The target is a DUF4476 domain-containing protein from a Gemmatimonadota bacterium.

Target sequence: MLKIGVKLGWNFPAIRDDDLISYAEVCSSDRDRNEMMEVVAPHFEGGFTQWSATRLLWAFTFDSGRLDAVELFQEELQELSEQDRRYILREFSQGSSREKAEELLLR

Starting minibinder sequence: SVEEVLSSPRIQRLFSILADYGEKDPERFLKLVARLFINEKLFKLMKDNAPPEFKARLKTILEENSEEEIRKALSGLPEKDVDTVLSNIKEIAS

Predicted structure:
């Protein structure tokens, strides 16, 4: 089993929340952003802050893209405090998108 | 800007992820890369910064598949974009 090269990131170093934000920002559509997030997510370590989660959602244009990102990173976002999770829900328009995001993050 | 957001270390990490992903799922890799290469500024940045392993992945895909098979994998794009993207892939792989 290959141990040292993988742990030292020779084929791939761990990425952090500001890397995710950058990779989302360089895409030109939410479809591409969601596909990019799916590709890079297995390498994501370190979790989010309230601010970096907010910035990631800001990279998306539409609530549907934001909702897909919340679902993809649900486990990491649930590690934020309830206050922080309620704060990032402000990025969704009131209505069905916010209700769905609330189901993912508060329930 | 794209150049500011994807400065050298960050873009190299992305290339490593994409090249490794291309080994696991070549069709999905090709579709993602193709959609990125439609953006002229992003394509130029990626071309100028592509490491050998990324170029090798694209070259392998071009060598192991017919142009017809590659175009079929890209059929989700408008036809005009497929021609542009295929040219861009060949340029980076060269």
């Amino acid at each position: 089993m290959l141990k040292i090269g993988v742990k030292l990131g020779w084929n791939f170093p761990a990425i952090r929340d500001d890397d995710l934000i950058s990779y989302a920002e360089v895409c030109s559509s939410d479809r591409d952003r969601n596909e990019m997030m799916e590709v890079v997510a297995p390498h994501f370590e370190g979790g989010f802050t309230q601010w970096s989660a907010t910035r990631l959602l800001w990279a998306f244009t539409f609530d549907s893209g934001r909702l897909d990102a919340v679902e993809l990173f649900q486990e990491e976002l649930q590690e934020l405090s309830e206050q922080d999770r309620r704060y990032i829900l402000r990025e969704f328009s009131q209505g069905s998108s916010r209700e769905k995001a609330e189901e993912l993050l508060l329930r | 800007s794209v150049e500011e957001v994807l400065s050298s270390p960050r873009i190299q990490r992305l290339f490593s992820i994409l090249a490794d992903y291309g080994e696991k799922d070549p069709e999905r890799f090709l579709k993602l890369v193709a959609r990125l290469f439609i953006n002229e500024k992003l394509f130029k940045l990626m071309k100028d910064n592509a490491p050998p392993e990324f170029k090798a992945r694209l070259k392998t895909i071009l060598e192991e598949n017919s142009e017809e098979e590659i175009r079929k994998a890209l059929s989700g794009l408008p036809e005009k974009d497929v021609d542009t993207v295929l040219s861009n892939i060949k340029e980076i792989a060269s």

All structures and binding effects described here come from computation, not measurement.

## Candidate 1: position 34

The edit p.Ala34Gly removes a methyl group in the binder's second helix, where the alanine makes no steady contact with the target. The variant's predicted affinity probably stays level with that of the starting design, which remains our template, the best design so far. Gly34 makes no contact either, although binder Ile17 now reaches target Val39. Glycine usually costs a helix some stability, but no penalty shows here.

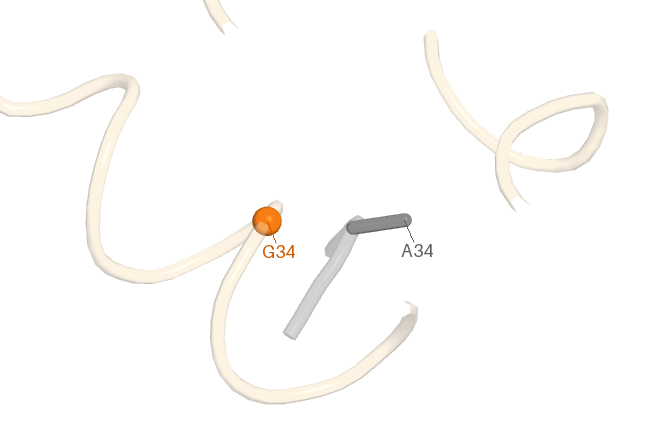
Close-up of p.Ala34Gly with no target residue near enough to draw; in all close-ups the old side chain is gray, the new one orange and target residues blue. Here and below, any dashes link polar atoms that lie close in one sampled model; the discussion ignores those that don't recur across predictions.

## Candidate 2: positions 13, 28 and 42

This candidate combines p.Arg13His, p.Arg28Phe and p.Leu42Ile. Binder Arg13 lies against target Pro13 and forms a salt bridge with Asp19, binder Arg28 pairs with target Glu38, and Leu42 has no steady partner. Carrying these edits, the binder is predicted to bind far worse than the template. No reliable bound arrangement emerges. Removing positive charges that face target carboxylates is a plausible cause, but the edits cannot be separated.

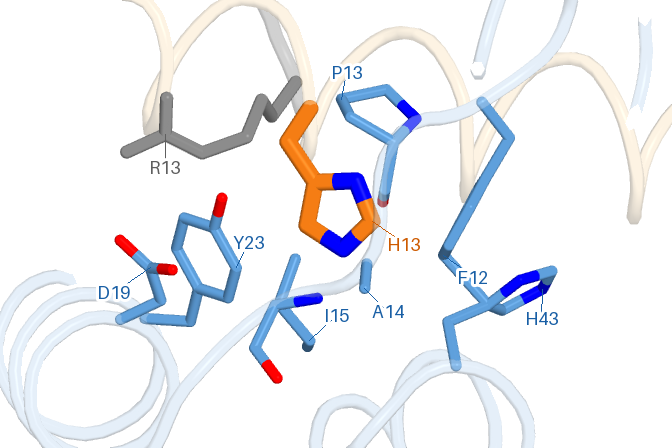
The p.Arg13His variant laid onto the earlier design's pose, with target Pro13, Ile15, Asp19 and Tyr23.

## Candidate 3: position 39

The edit p.Asn39Asp puts a negative charge on a binder loop residue that only grazes target Val26. Given this edit, the binder is expected to bind the target far worse, so the template stands. The model cannot place the variant with confidence. So faint a contact does not explain so large an effect; the charge may disturb the loop or its surroundings in this particular design.

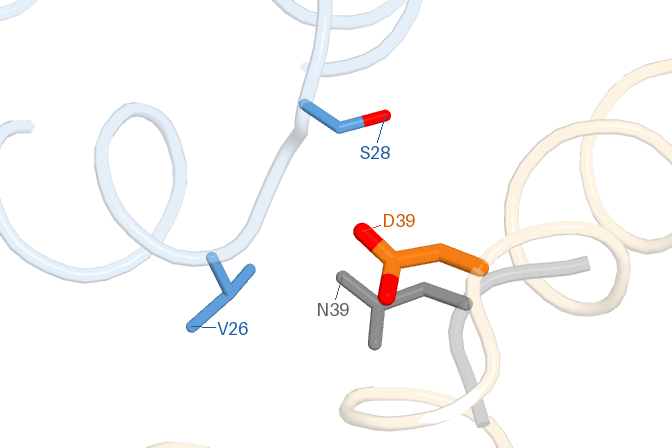
Close-up of p.Asn39Asp with target Val26 and Ser28.

## Candidate 4: position 16

In the binder's first helix, p.Ser16Leu replaces a small polar residue that has no steady target contact. Once the edit is made, the predicted interaction is strengthened, and this candidate becomes the template. Leu16 rests against target Pro13, and nearby binder Arg13 gains contact with target Ile15. The leucine probably covers nonpolar surface on this target loop that serine could not reach, and it is also the better helix former.

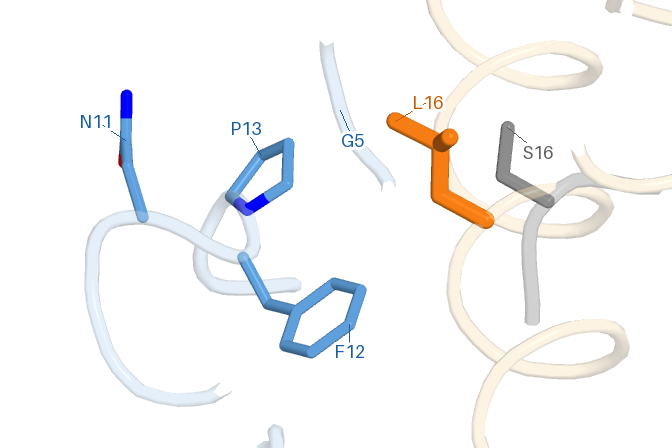
Close-up of p.Ser16Leu with target Asn11, Phe12 and Pro13.

## Candidate 5: positions 32 and 56

Here p.Leu32Tyr comes with p.Ala56Gln. Binder Leu32, in the second helix, sits against target Met36 and Val39, while Ala56, in the fourth, has no steady contact. This variant is predicted to bind far less tightly than the template, and it is dropped. There is no trustworthy pose to inspect. The tyrosine's hydroxyl may be poorly accommodated on that nonpolar patch, or the glutamine may disturb the binder's own packing.

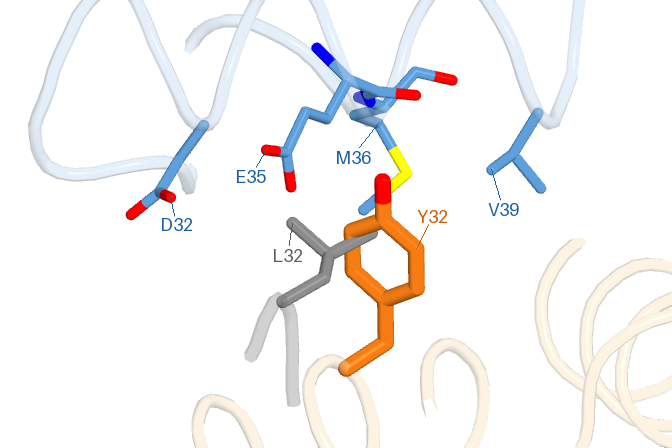
Close-up of p.Leu32Tyr with target Asp32, Glu35, Met36 and Val39.

## Candidate 6: positions 13, 16 and 18

The edits p.Arg13Gln, p.Leu16Ala and p.Leu18Phe all fall in the first helix. Binder Arg13 touches target Pro13 and Ile15 and pairs with Asp19, binder Leu16 covers target Pro13, and Leu18 just brushes target Val39. Once these are introduced, the design is predicted to become a far weaker binder, and the template is unchanged. The complex has no dependable pose. Glutamine cannot form the salt bridge and alanine gives up the leucine's reach, so both are suspects, though the bulkier Phe18 may contribute too.

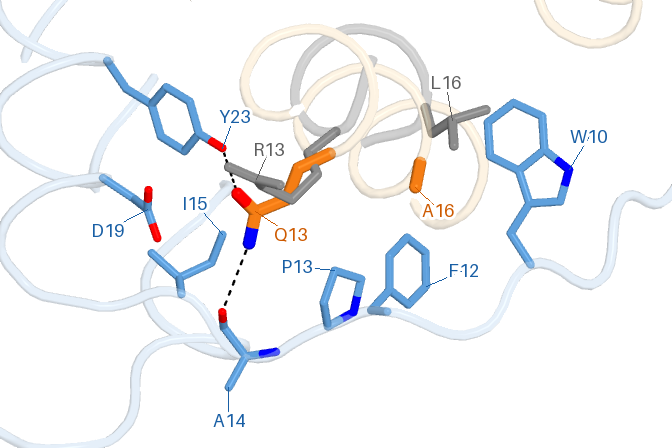
Close-up of p.Arg13Gln and p.Leu16Ala with target Phe12, Pro13, Ile15 and Asp19.

## Candidate 7: positions 21, 34 and 57

This candidate carries p.Tyr21Phe, p.Ala34Gly and p.Arg57Phe. Binder Tyr21 lies against target Val39; Ala34 and Arg57 have no steady contacts. The variant's predicted affinity probably rises above the template's, and all three edits go forward as the new template.

The pose shifts. Phe21 keeps Val39, Gly34 remains out of contact, and Phe57 meets target Ile4 and Leu8. Binder Ala19 now touches target Trp10, while binder Glu23 contacts target Lys7 and hydrogen bonds to the Leu8 backbone. The gain plausibly comes from engaging the target's N-terminal segment. The glycine made no apparent difference alone, but the contributions of the two phenylalanines are not separated.

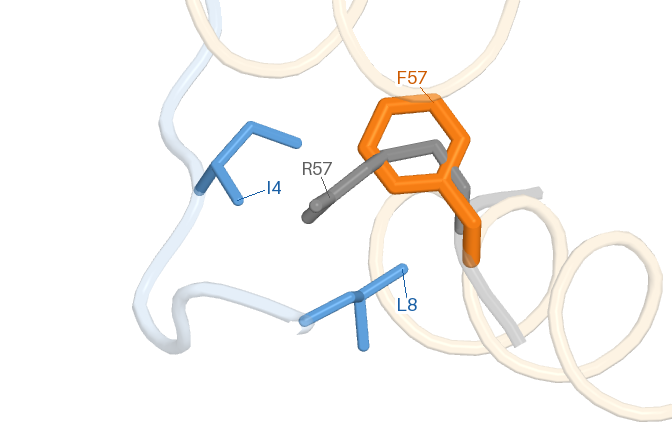
Close-up of p.Arg57Phe with target Ile4 and Leu8, the old binder laid onto the new pose.

## Candidate 8: positions 27 and 30

The edits p.Glu27Val and p.Leu30Met change second-helix residues that both touch target Leu2. Carrying them, the binder is expected to bind like the template, which we keep. Met30 holds on to Leu2, Val27 scarcely reaches it, and binder Ala73 loses it. The packing around the target's N-terminus seems forgiving.

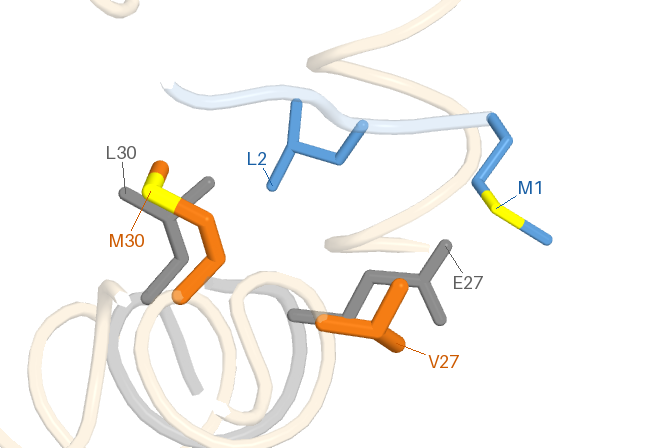
Close-up of p.Glu27Val and p.Leu30Met with target Met1 and Leu2.

## Candidate 9: positions 32, 53 and 54

Next come p.Leu32Met, p.Glu53Arg and p.Phe54Tyr. Binder Leu32 now lies against target Glu35 and Met36, while Glu53 contacts target Trp10 and Phe54 skims it. Given these edits, the binder is predicted to bind no differently, and they are not kept.

Met32 extends its contacts to target Val39. Arg53 retains Trp10 and hydrogen bonds to the backbone of target Leu8 and Gly9, and Tyr54 remains marginal. Methionine seems to preserve the nonpolar fit, while the exposed hydrogen bonds may merely replace bonds to water.

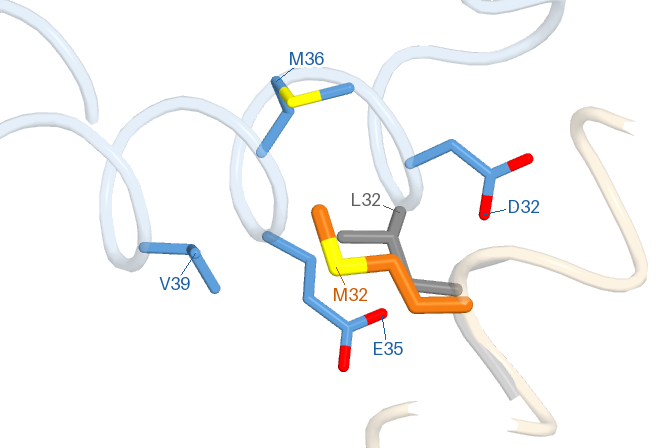
Close-up of p.Leu32Met with target Asp32, Glu35, Met36 and Val39.

## Candidate 10: positions 20, 27 and 53

The edits are p.Asp20Asn, p.Glu27Asp and p.Glu53Arg, at binder residues that touch target Phe12, Leu2 and Trp10, respectively. Once they are made, the predicted interaction is preserved, and the template stays. Each replacement keeps its partner, and Asp27 adds a hydrogen bond to the Leu2 backbone, while binder Arg10 loses its salt bridge to target Asp18. The contacts at positions 20 and 53 apparently do not depend on negative charge.

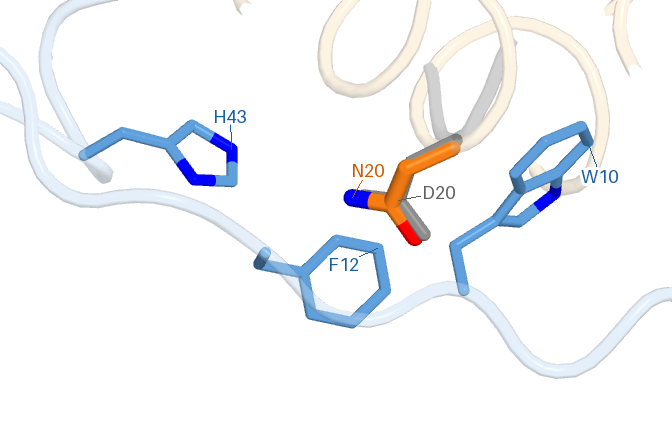
Close-up of p.Asp20Asn with target Trp10, Phe12 and His43.

## Candidate 11: positions 14 and 19

In the first helix, p.Leu14Val is paired with p.Ala19His. Binder Leu14 sits against target Tyr23 and Met36, and Ala19 against target Trp10. This variant is predicted to bind less tightly than the template, and it is set aside.

Val14 keeps both partners, but His19 has no steady contact. Binder Arg10, Arg13 and Glu23 also lose packing against target Tyr23, Ile15 and Lys7, respectively. The helix seems less well seated, perhaps because valine fills its site less fully or because histidine does not fit where alanine did.

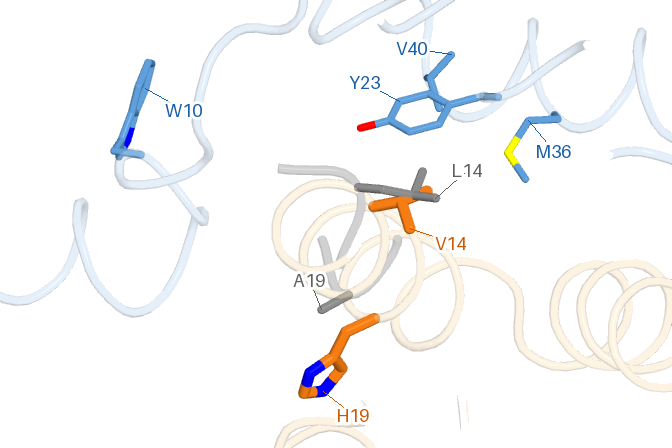
Close-up of p.Leu14Val and p.Ala19His with target Trp10, Tyr23, Met36 and Val40.

## Candidate 12: position 27

The edit p.Glu27Gln neutralizes a binder side chain that touches target Leu2. Once it is introduced, the design is predicted to be neither a tighter nor a weaker binder, so the template holds. Gln27 has no steady contact, and binder Leu42 slips off target Val26. Together with the valine and aspartate variants, this suggests that position 27 contributes little.

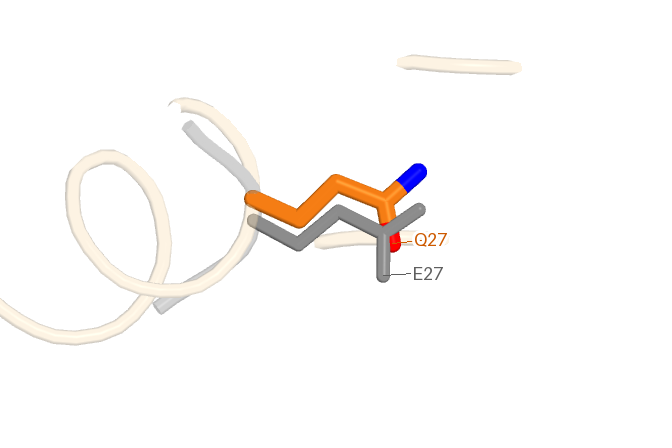
Close-up of p.Glu27Gln, the old binder laid onto the new pose, with no target residue near enough to draw.

## Candidate 13: position 73

In the fifth helix, p.Ala73Lys replaces a small binder residue that touches target Leu2. The variant's predicted affinity probably stays level with the template's, and the edit is not adopted. Lys73 makes no steady contact. Binder Leu16 and Ala19 lose target Trp10, and the bridge from binder Arg10 to target Asp18 lapses, so these contacts seem dispensable.

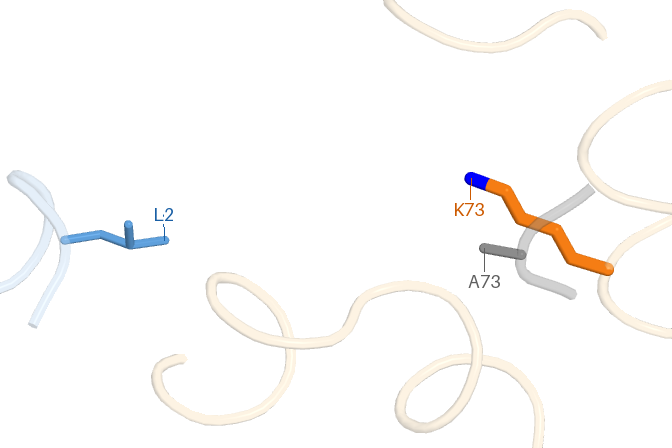
Close-up of p.Ala73Lys with target Leu2.

## Candidate 14: positions 23, 24 and 39

This candidate combines p.Glu23Gln, p.Lys24Ala and p.Asn39Asp. Binder Glu23 touches target Lys7 and Leu8 and hydrogen bonds to the Leu8 backbone; Lys24 and Asn39 have no steady contacts in this template. Carrying these edits, the binder is predicted to bind like the template, which is retained.

Gln23 preserves the hydrogen bond and trades Lys7 for Trp10, while Ala24 and Asp39 remain out of contact. The aspartate predicted to be so costly in candidate 3 is tolerated here, so its effect seems to depend on context, perhaps the shifted pose or the accompanying edits.

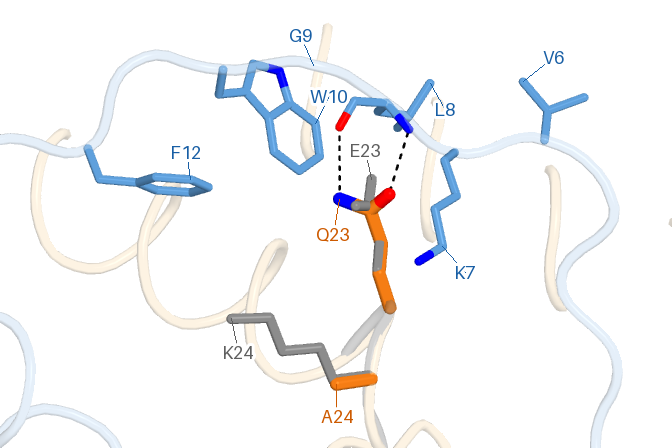
Close-up of p.Glu23Gln and p.Lys24Ala with target Lys7, Leu8 and Trp10.

## Candidate 15: positions 21, 28 and 42

The edits are p.Phe21Leu, p.Arg28His and p.Leu42His. Binder Phe21 contacts target Val39, Arg28 forms salt bridges with target Glu35 and Glu38, and Leu42 touches target Val26. Given these edits, the binder is expected to bind far worse, and the template stands.

Leu21 keeps Val39, but His28 only grazes target Glu35 and Val39, and His42 has no steady partner. Binder Val5 also loses its backbone hydrogen bond to target Ser22, and binder Leu6 its packing against target Tyr23. The lost salt bridges, the smaller side chain at 21 or a polar residue upsetting the packing around 42 could each contribute.

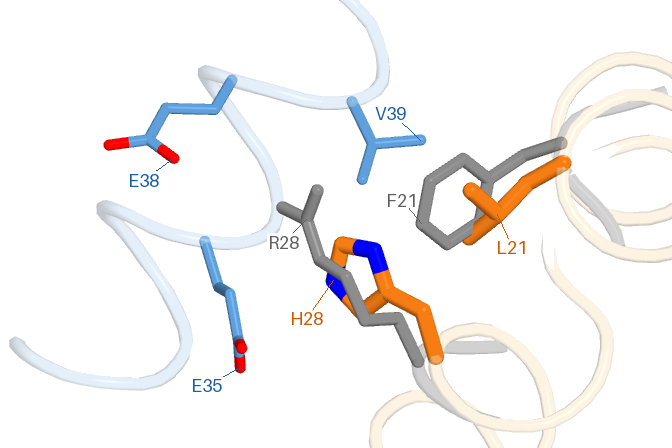
Close-up of p.Arg28His and p.Phe21Leu with target Glu35, Glu38 and Val39.

## Candidate 16: positions 23 and 28

Here p.Glu23Gln accompanies p.Arg28Asn. Binder Glu23 engages target Lys7 and Leu8, and Arg28 pairs with target Glu35 and Glu38. Once the edits are made, the predicted interaction is preserved, and the template does not change.

Gln23 keeps its packing without the backbone hydrogen bond. Asn28 makes no steady contact, but binder Arg35 picks up target Glu35, which may compensate. The Arg28 bridges thus appear dispensable, and their loss alone is unlikely to explain candidate 15.

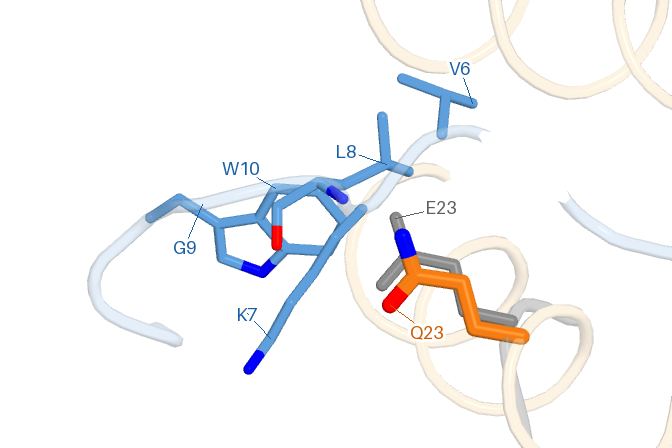
Close-up of p.Glu23Gln with target Lys7, Leu8 and Trp10.

## Candidate 17: positions 32 and 54

The edits p.Leu32Phe and p.Phe54Tyr alter a binder leucine lying against target Glu35 and Met36 and a phenylalanine that skims target Trp10. This variant is predicted to bind about as tightly as the template, which stays in place.

Phe32 spreads across target Asp32, Glu35, Met36 and Val39, but binder Leu36 loses Met36, so the extra coverage may be a trade. Tyr54 has no steady contact. Since a ring fits at 32 here, the result in candidate 5 may reflect the hydroxyl, Gln56 or the earlier pose more than bulk.

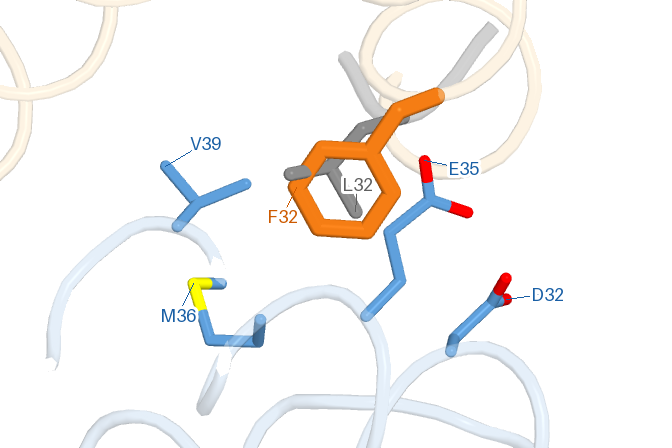
Close-up of p.Leu32Phe with target Asp32, Glu35, Met36 and Val39.

## Candidate 18: positions 10, 13 and 14

This candidate carries p.Arg10Gln, p.Arg13Trp and p.Leu14Val. Binder Arg10 forms salt bridges with target Asp18 and Asp19, and both packs against and hydrogen bonds with Ser22 and Tyr23. Binder Arg13 pairs with Asp19 and touches target Pro13 and Ile15, while Leu14 contacts target Tyr23 and Met36. Once the edits are introduced, the design is predicted to become a far weaker binder, and it is discarded.

Gln10 retains only hydrogen bonds to Asp19 and Tyr23, Trp13 touches only Pro13, and Val14 keeps its partners. The target's aspartates have lost their positive partners, which is the likeliest explanation, though the valine also featured in candidate 11.

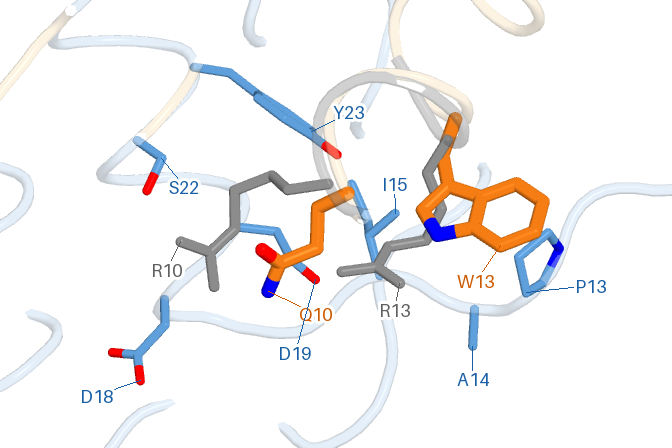
Close-up of p.Arg10Gln and p.Arg13Trp with target Pro13, Asp18, Asp19, Ser22 and Tyr23.

## Candidate 19: positions 13 and 57

The edits are p.Arg13Lys and p.Phe57Val. Binder Arg13 touches target Pro13 and Ile15 and pairs with Asp19; Phe57 lies against target Ile4 and Leu8. The variant's predicted affinity probably rises above the template's, and it becomes the new template.

Lys13 keeps the arginine's contacts and adds a hydrogen bond to the backbone of target Ala14. Val57 gives up Ile4 and Leu8 and only brushes target Leu2, so the aromatic ring seems not to be essential. Lysine may fit the loop better while preserving the charge, but neither edit was tried alone.

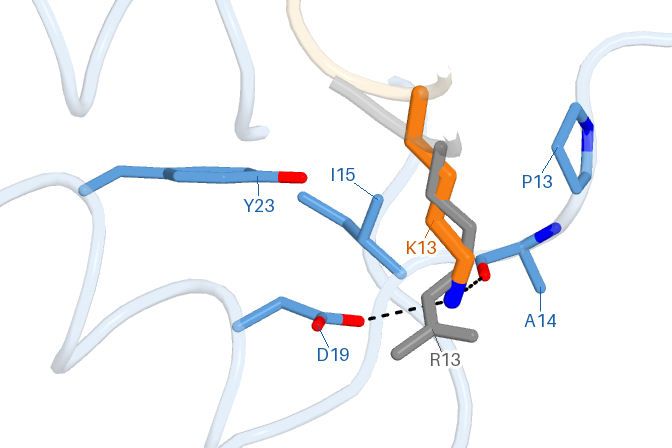
Close-up of p.Arg13Lys with target Pro13, Ala14, Ile15 and Asp19.

## What this target wants

Candidate 19 is the best design overall, with a confidently modelled interface and predicted binding far better than the start. Its net edits are p.Arg13Lys, p.Ser16Leu, p.Tyr21Phe, p.Ala34Gly and p.Arg57Val.

Final sequence: SVEEVLSSPRIQKLFLILADFGEKDPERFLKLVGRLFINEKLFKLMKDNAPPEFKAVLKTILEENSEEEIRKALSGLPEKDVDTVLSNIKEIAS

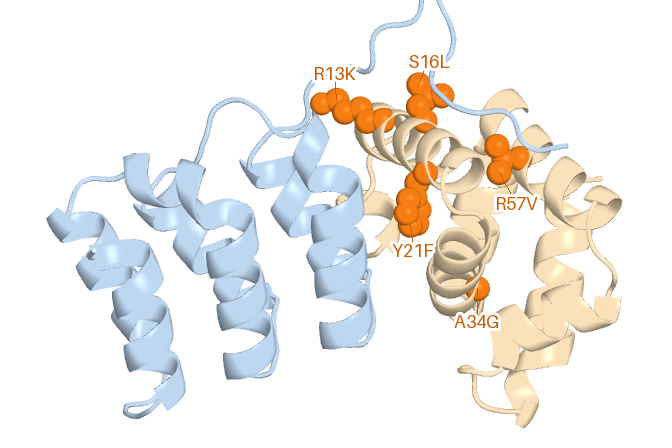
The final complex, with the target pale blue, the binder pale orange and side chains that differ from the start as orange spheres.

The predictions favor long, positively charged side chains at binder positions 10 and 13, facing target Asp18 and Asp19. Every candidate that removed the charge at 13 is predicted to bind far worse, although each carried other edits.

They also favor nonpolar packing along the first two helices. Binder Leu16, the only edit predicted to help when made alone, ends up against target Trp10 and Phe12. Binder Val5, Leu6 and Leu14 cover the target surface around Tyr23 and Val26, while Ile17, Phe21, Leu32 and Leu36 cover the helix bearing target Met36 and Val39. Position 32 accepts leucine, methionine or phenylalanine. Binder Arg28 and Arg35 meet that helix's acidic residues, though asparagine is tolerated at 28.

Contacts with the target's N-terminal segment look more negotiable, with binder positions 23, 27, 53 and 73 all tolerating change. Beyond keeping the charges at 10 and 13, the predictions argue for avoiding valine at 14, histidine at 19, tyrosine at 32 and substitutions at 42, all seen only in combinations, and for treating aspartate at 39 as a context-dependent risk.